# Designing a nanobody against a Nonomuraea histidine kinase

The target is a signal transduction histidine kinase from Nonomuraea.

Target sequence: MRGGRSLAETLGEDLDEWSARTGITVETWALPDHDVPPRLADGIRRALREALANVERFSRPRVVSVAITVSPSGLRMTVADDGEGTGWELAGLRAVFAELGGRVSANHLPGQGTTLTGVVARAR

Starting nanobody, numbered sequentially rather than by an antibody scheme: QVQLVESGGGSVQAGGSLRLSCAASGSSVEDLNIGWYRQAPGKQRELVAAILDDGFTGYADFVKGRFTISRDNAKNTVYLQMNSLKPEDTAVYYCKAFTSNVGGGRTYLAYWGQGTQVTVSS

Folding the sequences together gives this model.
């Protein structure tokens, strides 16, 4: 087994494990293509876990699409599902993004599903 | 509201090239995250390549280095340039779009067209 996994490999494994456990298909559109400081990496992993918990508990979709990018403009996370459920509990996600200096929101459109978007602008 | 129309498929010998088009209407393509999927007979759809509204591009490992996704804002179209095609690339290719709600924009979750058939002969 290889030691020392990249952030993308770690997030991919988190997504695979969650998908296998829940039976929900994950479509991974983007994961960070480079490593980041450990605090940001931990925050990204925590944010992803909180988002997926909301998908599982409240949306109950067939498919979730995930895009996580880090660029000179900052972190962007999008988690979009095709579920009919509403009532996401955002306190955990807001706490994670606040610790990172960012924001998060989720929007539900009837018949379309829920999209969570979180952003952290590049730090001062 | 958002509609996507795929085109550009066809039959080609192994090693050949094709360019697929995903023409969008109902929204500007630069506001969409657009992904190409493929589905071979008896298999599930799988994501092949994606271009996000911020310009990021990503590729599945099985096509990396052979396929290139690009966007032409003037034609409101996303392209998938497929080179060095293999028989394993034979599938119906579909595009899908959604928006990111950065700054509170509208959410479009999924629109699929009829797909375009790609057939690669040995």
């Amino acid at each position: 087994m290889r030691g020392g996994r990249s952030l993308a490999e770690t997030l991919g494994e988190d997504l695979d494990e969650w998908s296998a456990r829940t039976g929900i298909t994950v479509e991974t559109w983007a994961l960070p293509d480079h490593d980041v400081p450990p605090r940001l990496a931990d925050g990204i992993r925590r944010a992803l876990r909180e988002a997926l918990a909301n998908v599982e508990r409240f949306s109950r979709p067939r498919v979730v699409s995930v895009a996580i990018t880090v660029s000179p403009s900052g972190l962007r996370m999008t988690v979009a599902d095709d579920g009919e459920g509403t009532g996401w509990e955002l306190a955990g996600l807001r706490a994670v993004f606040a610790e990172l200096g960012g924001r998060v929101s989720a929007n539900h459109l009837p018949g379309q599903g829920t999209t969570l978007t979180g952003v952290v602008a590049r730090a001062r | 509201q958002v509609q996507l129309v795929e085109s550009g498929g066809g039959s080609v010998q192994a090693g050949g090239s094709l360019r697929l088009s995903c023409a969008a209407s109902g929204s500007s393509v630069e506001d969409l995250n657009i992904g190409w999927y493929r589905q071979a007979p008896g298999k599930q759809r799988e994501l092949v390549a994606a271009i996000l509204d911020d310009g990021f591009t990503g590729y599945a490992d099985f096509v990396k280095g052979r396929f290139t996704i690009s966007r032409d804002n003037a034609k409101n179209t996303v392209y998938l340039q497929m080179n060095s095609l293999k028989p394993e690339d034979t599938a119906v290719y579909y595009c899908k779009a959604f928006t990111s709600n950065v700054g509170g924009g509208r959410t479009y979750l999924a629109y699929w067209g009829q797909g375009t058939q790609v057939t690669v002969s040995s």

Every structure here, and every gain, loss or lack of change, is computed rather than measured.

## The CDR loops against the target's strands

Trial 1, T107V, leaves predicted affinity about the same. Binder Thr107 in CDR3 rests against target Thr115, while valine, with a methyl in place of the hydroxyl, lies against target Asn107. One contact replaces another, and the starting design remains the current lead.

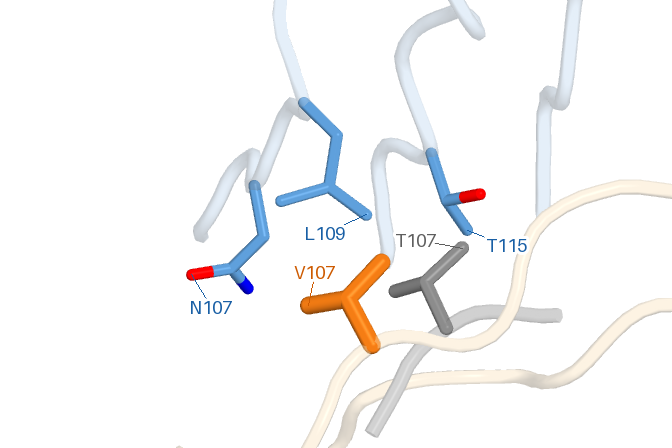
T107V near target Asn107, Leu109 and Thr115, with the old side chain gray, the new one orange and target residues blue. Throughout, dashed lines are the polar contacts of just the one model drawn; the text counts only contacts that most of the models share.

Trial 2, I34T/D54N, is predicted to strengthen binding greatly and becomes the current lead. In CDR2, the salt bridge from Asp54 to target Arg76 gives way to a hydrogen bond from Asn54 to target Thr69. Binder Asp53 already pairs with that arginine, so a neutral amide may be more useful than a second acid. Binder residue 34 only grazes target Trp29 before and after, but neither mutation is tested alone.

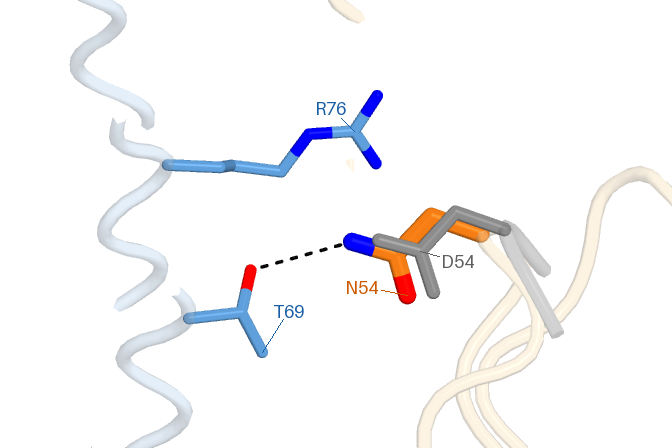
D54N with target Thr69 and Arg76.

Trial 3, R106G/Y108L, makes no appreciable difference to predicted binding and is not kept. In CDR3, Gly106 forms a backbone hydrogen bond to target Asn107, where arginine had no stable partner. Binder Leu108 settles against target Gln112, which tyrosine only brushed. These added contacts do not explain the flat result.

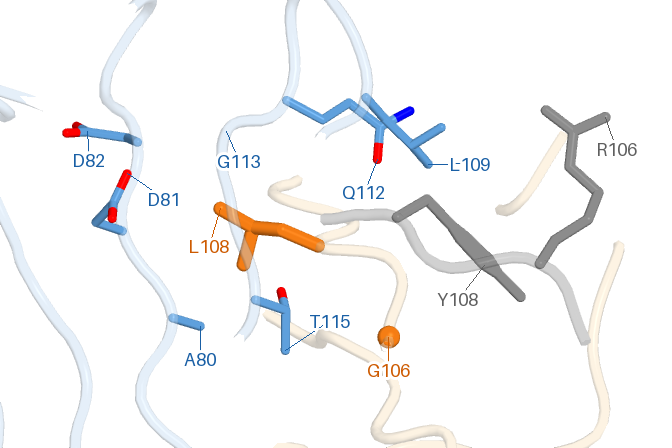
R106G/Y108L near target Ala80, Leu109, Gln112 and Thr115.

In trial 4, N33W/Y108L, predicted affinity rises sharply, and both mutations are carried forward. In CDR1, Asn33 touched only target Trp29, whereas Trp33 also reaches target Ala67 and Thr78. A broad indole plausibly suits this surface of small side chains. Binder Leu108 now makes a backbone hydrogen bond to target Thr115. Y108L brought no gain in its previous pairing, so the benefit may come from the tryptophan or from the two together.

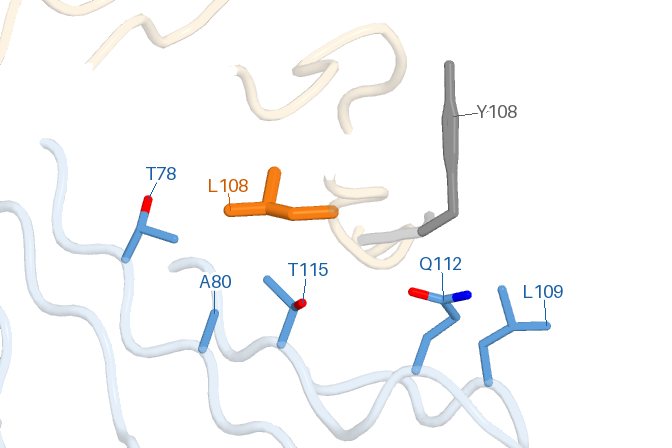
Y108L near target Thr78, Ala80, Gln112 and Thr115.

## CDR3 and the end of CDR2

Trial 5, F56Y/L108Y, is predicted to weaken binding greatly and is dropped. Binder Phe56 lay against target Thr69 and Ser71. Tyrosine keeps the first contact but shifts toward target Pro32 and Asp33, hydrogen bonding to the latter. Meanwhile, restoring binder Tyr108 removes the backbone bond to target Thr115. Either mutation could be responsible, and the new hydrogen bonds evidently do not compensate.

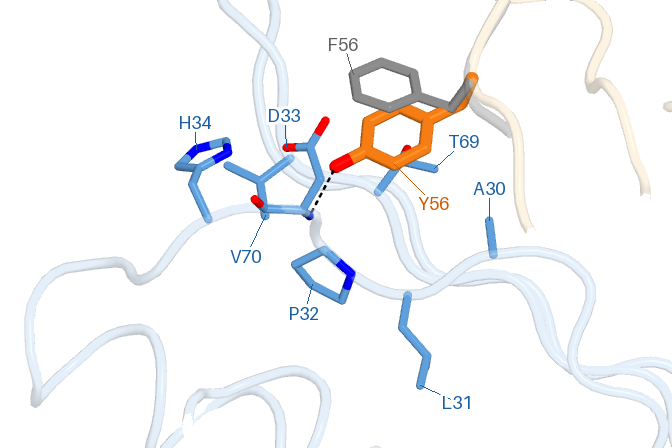
F56Y beside target Pro32, Asp33 and Thr69.

With T57M/L108S in trial 6, predicted affinity falls steeply, so the current lead stands. Binder Met57 loses threonine's marginal contact with target Trp29. Binder Ser108 still touches and hydrogen bonds to target Thr115, but binder Leu47 and Leu52 lose contact with target Trp29 and Ala67, respectively. A small polar residue may seat the nanobody less well than leucine, though the methionine could also contribute.

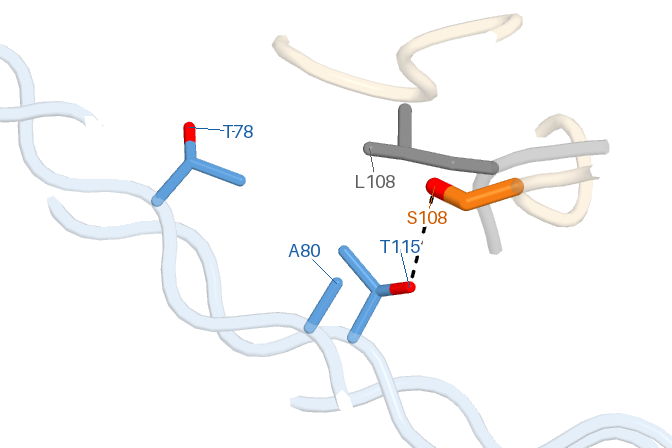
L108S with target Thr78, Ala80 and Thr115.

Trial 7, R106G alone, is predicted to strengthen binding and joins the current lead. Like arginine, binder Gly106 only skims target Asn107 and Thr115, now grazing target Thr117 too. Elsewhere, binder Phe98 gains contact with target Ser65. The benefit is probably indirect: removing a long, charged side chain and freeing the backbone may help CDR3 settle.

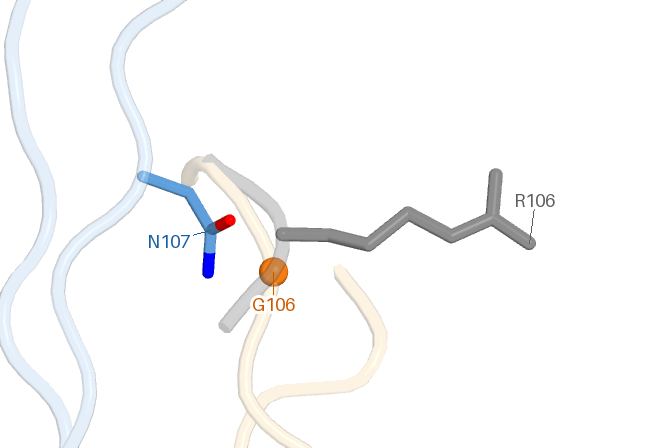
R106G next to target Asn107.

Trial 8, V102R, leaves predicted affinity essentially unchanged and is set aside. Binder Val102 scarcely reaches target Arg76 and Thr117, and arginine finds no lasting contact. This position probably faces mostly solvent, where a charge is easily accommodated.

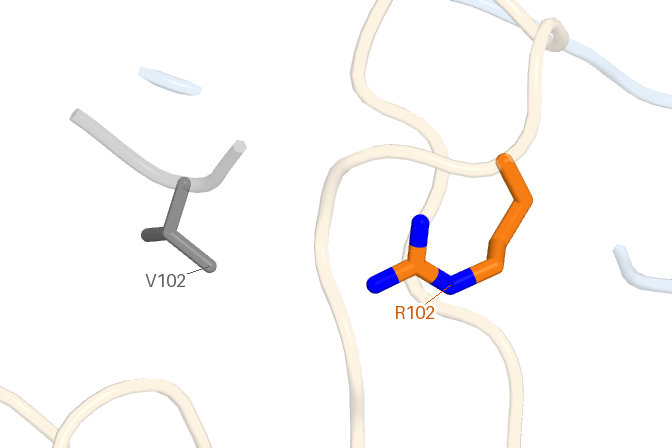
V102R, with the old binder laid onto the new pose and no target residue close enough to draw.

Trial 9, L108I, produces a large fall in predicted affinity, and leucine stays. Binder Leu108 touches target Ala80 while its backbone bonds to target Thr115. Isoleucine merely leans on that threonine, and binder Lys96 and Phe98 lose contact with target Trp29 and Ser65, respectively. Because the two residues are isomers, this single mutation points to shape: branching next to the backbone may prevent the same close fit against the strand.

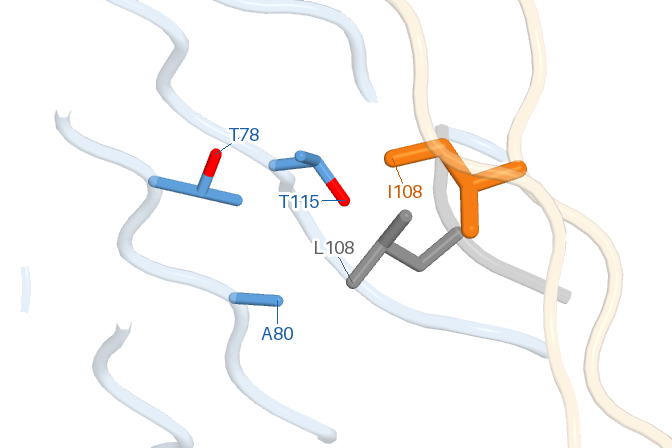
L108I with target Thr78, Ala80 and Thr115.

## The surface around target Trp29 and Thr69

Trial 10, F56W/F98L, is predicted to weaken binding and is not retained. Binder Trp56 keeps target Thr69 but trades target Ser71 for Ala30, Pro32 and Asp33, much as tyrosine did. Binder Leu98 holds target Trp29 but lacks phenylalanine's contact with target Ser65. Framework Leu47 also leaves target Glu27 and Trp29, suggesting that the pair disturbs packing beyond its own sites.

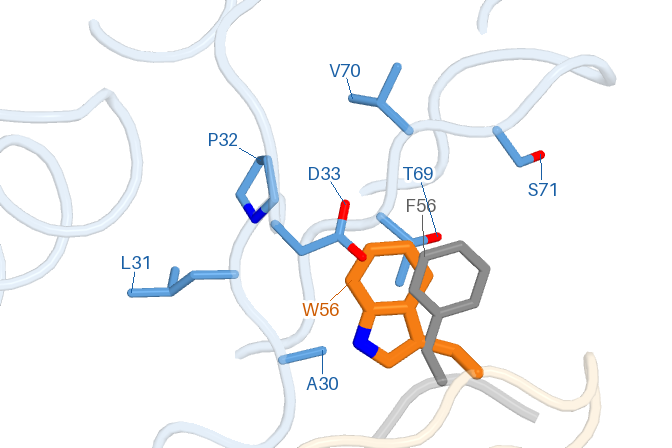
F56W among target Ala30, Pro32, Asp33, Thr69 and Ser71.

In trial 11, F56L/G58S, predicted affinity falls sharply, and both mutations are discarded. Binder Leu56 makes only glancing contacts where phenylalanine covered target Thr69 and Ser71. Binder Ser58 adds a hydrogen bond to the backbone of target Trp29, which glycine hardly touched, but binder Asn54 loses its bond to target Thr69. The missing ring may remove support from CDR2, or the serine may displace the loop.

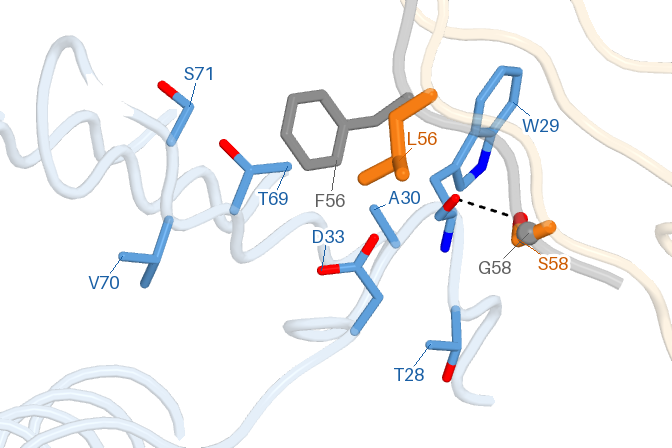
F56L/G58S near target Trp29, Ala30, Thr69 and Ser71.

Trial 12, L52F/L108V, is predicted to weaken binding severely, leaving the current lead in place. Binder Leu52 fitted against target Trp29, Ala30 and Ala67, while binder Leu108 engaged target Ala80 and Thr115. The variant cannot be placed reliably, so its contacts are unknown. Crowding by phenylalanine and a poor fit of valine are only possibilities.

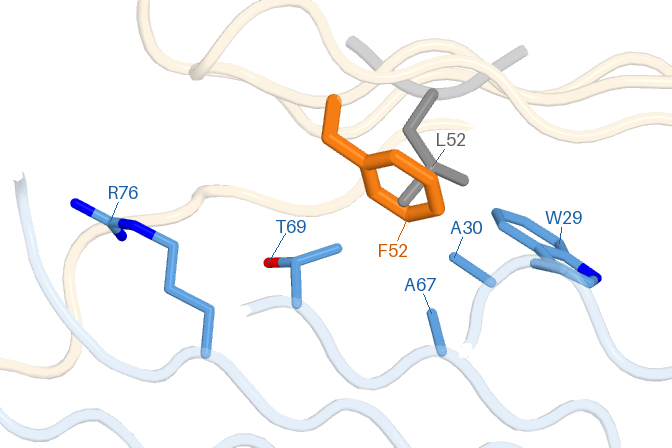
L52F with target Trp29, Ala30 and Ala67.

Trial 13, G35Y/L109E, also brings a steep fall in predicted affinity and is rejected. Binder Gly35 sat just within reach of target Trp29, and binder Leu109 rested on target Gln112. Again there is no trustworthy pose to interpret. Tyrosine may lack room at a glycine site, or glutamate may substitute poorly for nonpolar packing.

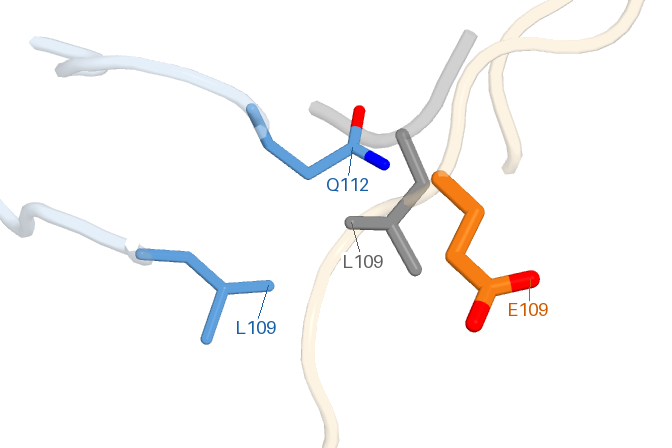
L109E near target Leu109 and Gln112, with the variant laid onto the earlier design's pose.

Trial 14, N54Q, is predicted to weaken binding, so asparagine stays. Binder Gln54 lies against target Arg76 instead of hydrogen bonding to target Thr69, and binder Lys96 loses contact with target Trp29. The amide is unchanged, so one extra methylene probably carries it out of position.

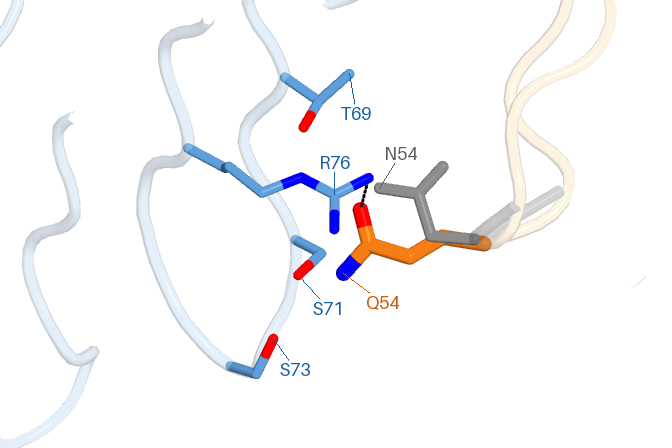
N54Q near target Thr69, Ser71 and Arg76.

## The CDR3 and CDR2 flanks

With V102E/T107V in trial 15, predicted affinity rises, and the pair enters the current lead. Binder Glu102 has no persistent contact, where valine had only faint ones. Binder Thr107 hydrogen bonded to the backbone of target Asn107 and touched target Leu109; valine gives up that bond but lies along target Asn107, His108 and Leu109. Broader packing could explain the gain. However, T107V was neutral in the starting design, and a longer-range effect of the glutamate's charge cannot be excluded.

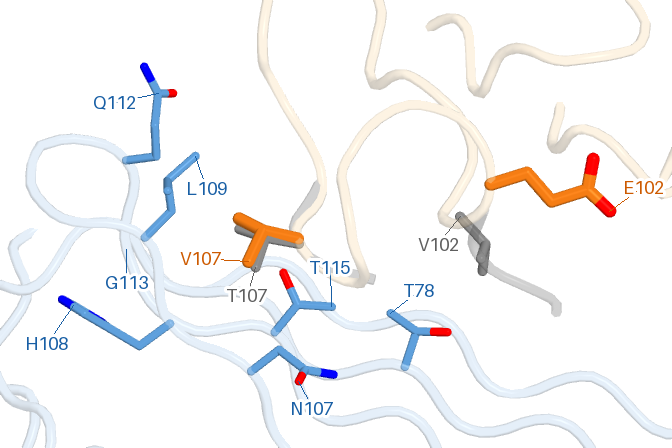
V102E/T107V with target Asn107, His108, Leu109 and Thr115.

Trial 16, G106S/V107A, lowers predicted affinity and is not adopted. Binder Ser106 stays as peripheral as glycine, while binder Ala107 retains only target Leu109 among valine's partners. Alanine is probably too short to cover this strand, although serine may also restrict the loop. A new backbone hydrogen bond from binder Gly105 to target Asn107 does not make up the difference.

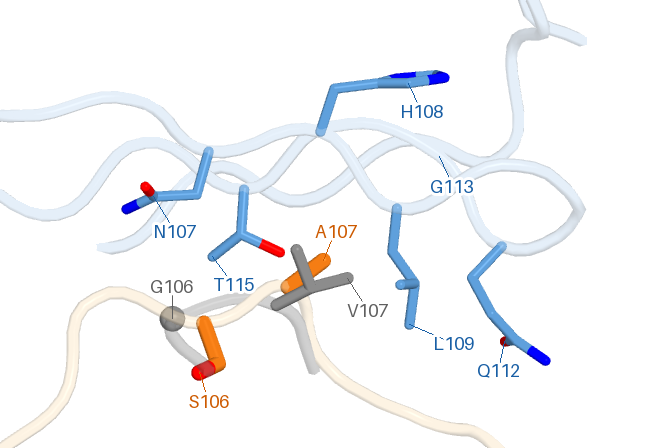
G106S/V107A beside target Asn107, His108 and Leu109.

Trial 17, L108V alone, is predicted to weaken binding greatly, and leucine is retained. Binder Val108 moves onto target Leu109, giving up target Ala80 and the backbone bond to target Thr115. Neighboring binder Val107 loses target Asn107 as well. Valine branches next to the backbone just as isoleucine does, supporting the inference that this site depends on leucine's shape.

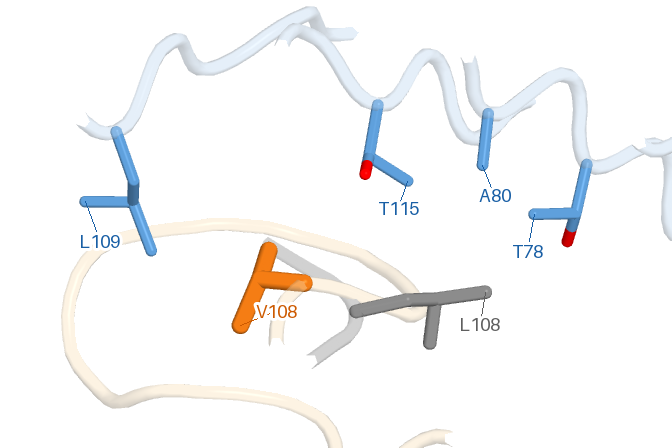
L108V with target Ala80, Leu109 and Thr115.

In trial 18, D53W/F56V, predicted affinity falls far below that of the current lead, and neither mutation is kept. Binder Trp53 can lie against target Arg76 but cannot reproduce aspartate's salt bridge. Binder Val56 keeps target Thr69 without reaching target Ser71, and binder Asn54 loses its hydrogen bond. Lost charge pairing and reduced packing may both contribute.

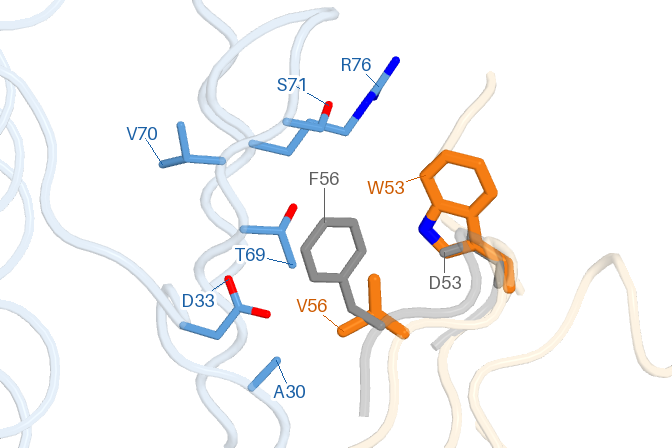
D53W/F56V near target Thr69, Ser71 and Arg76.

## The whole interface

The best design overall comes from trial 15 and carries N33W/I34T/D54N/V102E/R106G/T107V/Y108L. It is predicted to bind far more strongly than the starting nanobody, and its interface is modelled with confidence.

Final sequence: QVQLVESGGGSVQAGGSLRLSCAASGSSVEDLWTGWYRQAPGKQRELVAAILDNGFTGYADFVKGRFTISRDNAKNTVYLQMNSLKPEDTAVYYCKAFTSNEGGGGVLLAYWGQGTQVTVSS

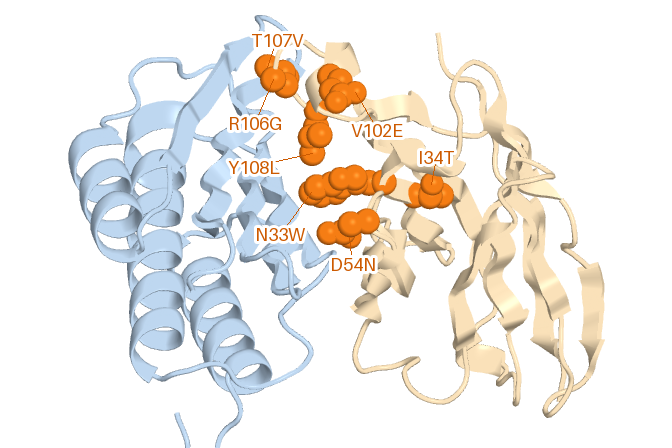
The final complex, with the target pale blue, the binder pale orange and side chains that differ from the start as orange spheres.

The predictions favor a binder that surrounds target Trp29 with aromatic and aliphatic groups, here from binder Trp33, Tyr37, Leu47, Ala50, Leu52, Lys96 and Phe98. The large ring of binder Trp33 extends this patch to target Ala67 and Thr78. Hydrogen bonds run from binder Tyr37 to target Glu27 and from binder Asn101 to target Thr117.

In CDR2, they favor an acid at 53 for target Arg76, a short amide at 54 for target Thr69, and phenylalanine at 56 across target Thr69 and Ser71, although 53 and 56 are only ever changed in double mutants. In CDR3, they favor glycine at 106, valine at 107 in the final context, and especially leucine at 108, with its side chain on target Ala80 and its backbone bonded to target Thr115. Binder Leu109 adds packing against target Gln112, while binder position 102 tolerates either charge.

The clearest things to avoid in the binder are isoleucine or valine at 108 and a longer amide at 54. Paired mutations also argue, less directly, against aromatic bulk at 35 or 52, and against gaining a hydrogen bond at the expense of established packing.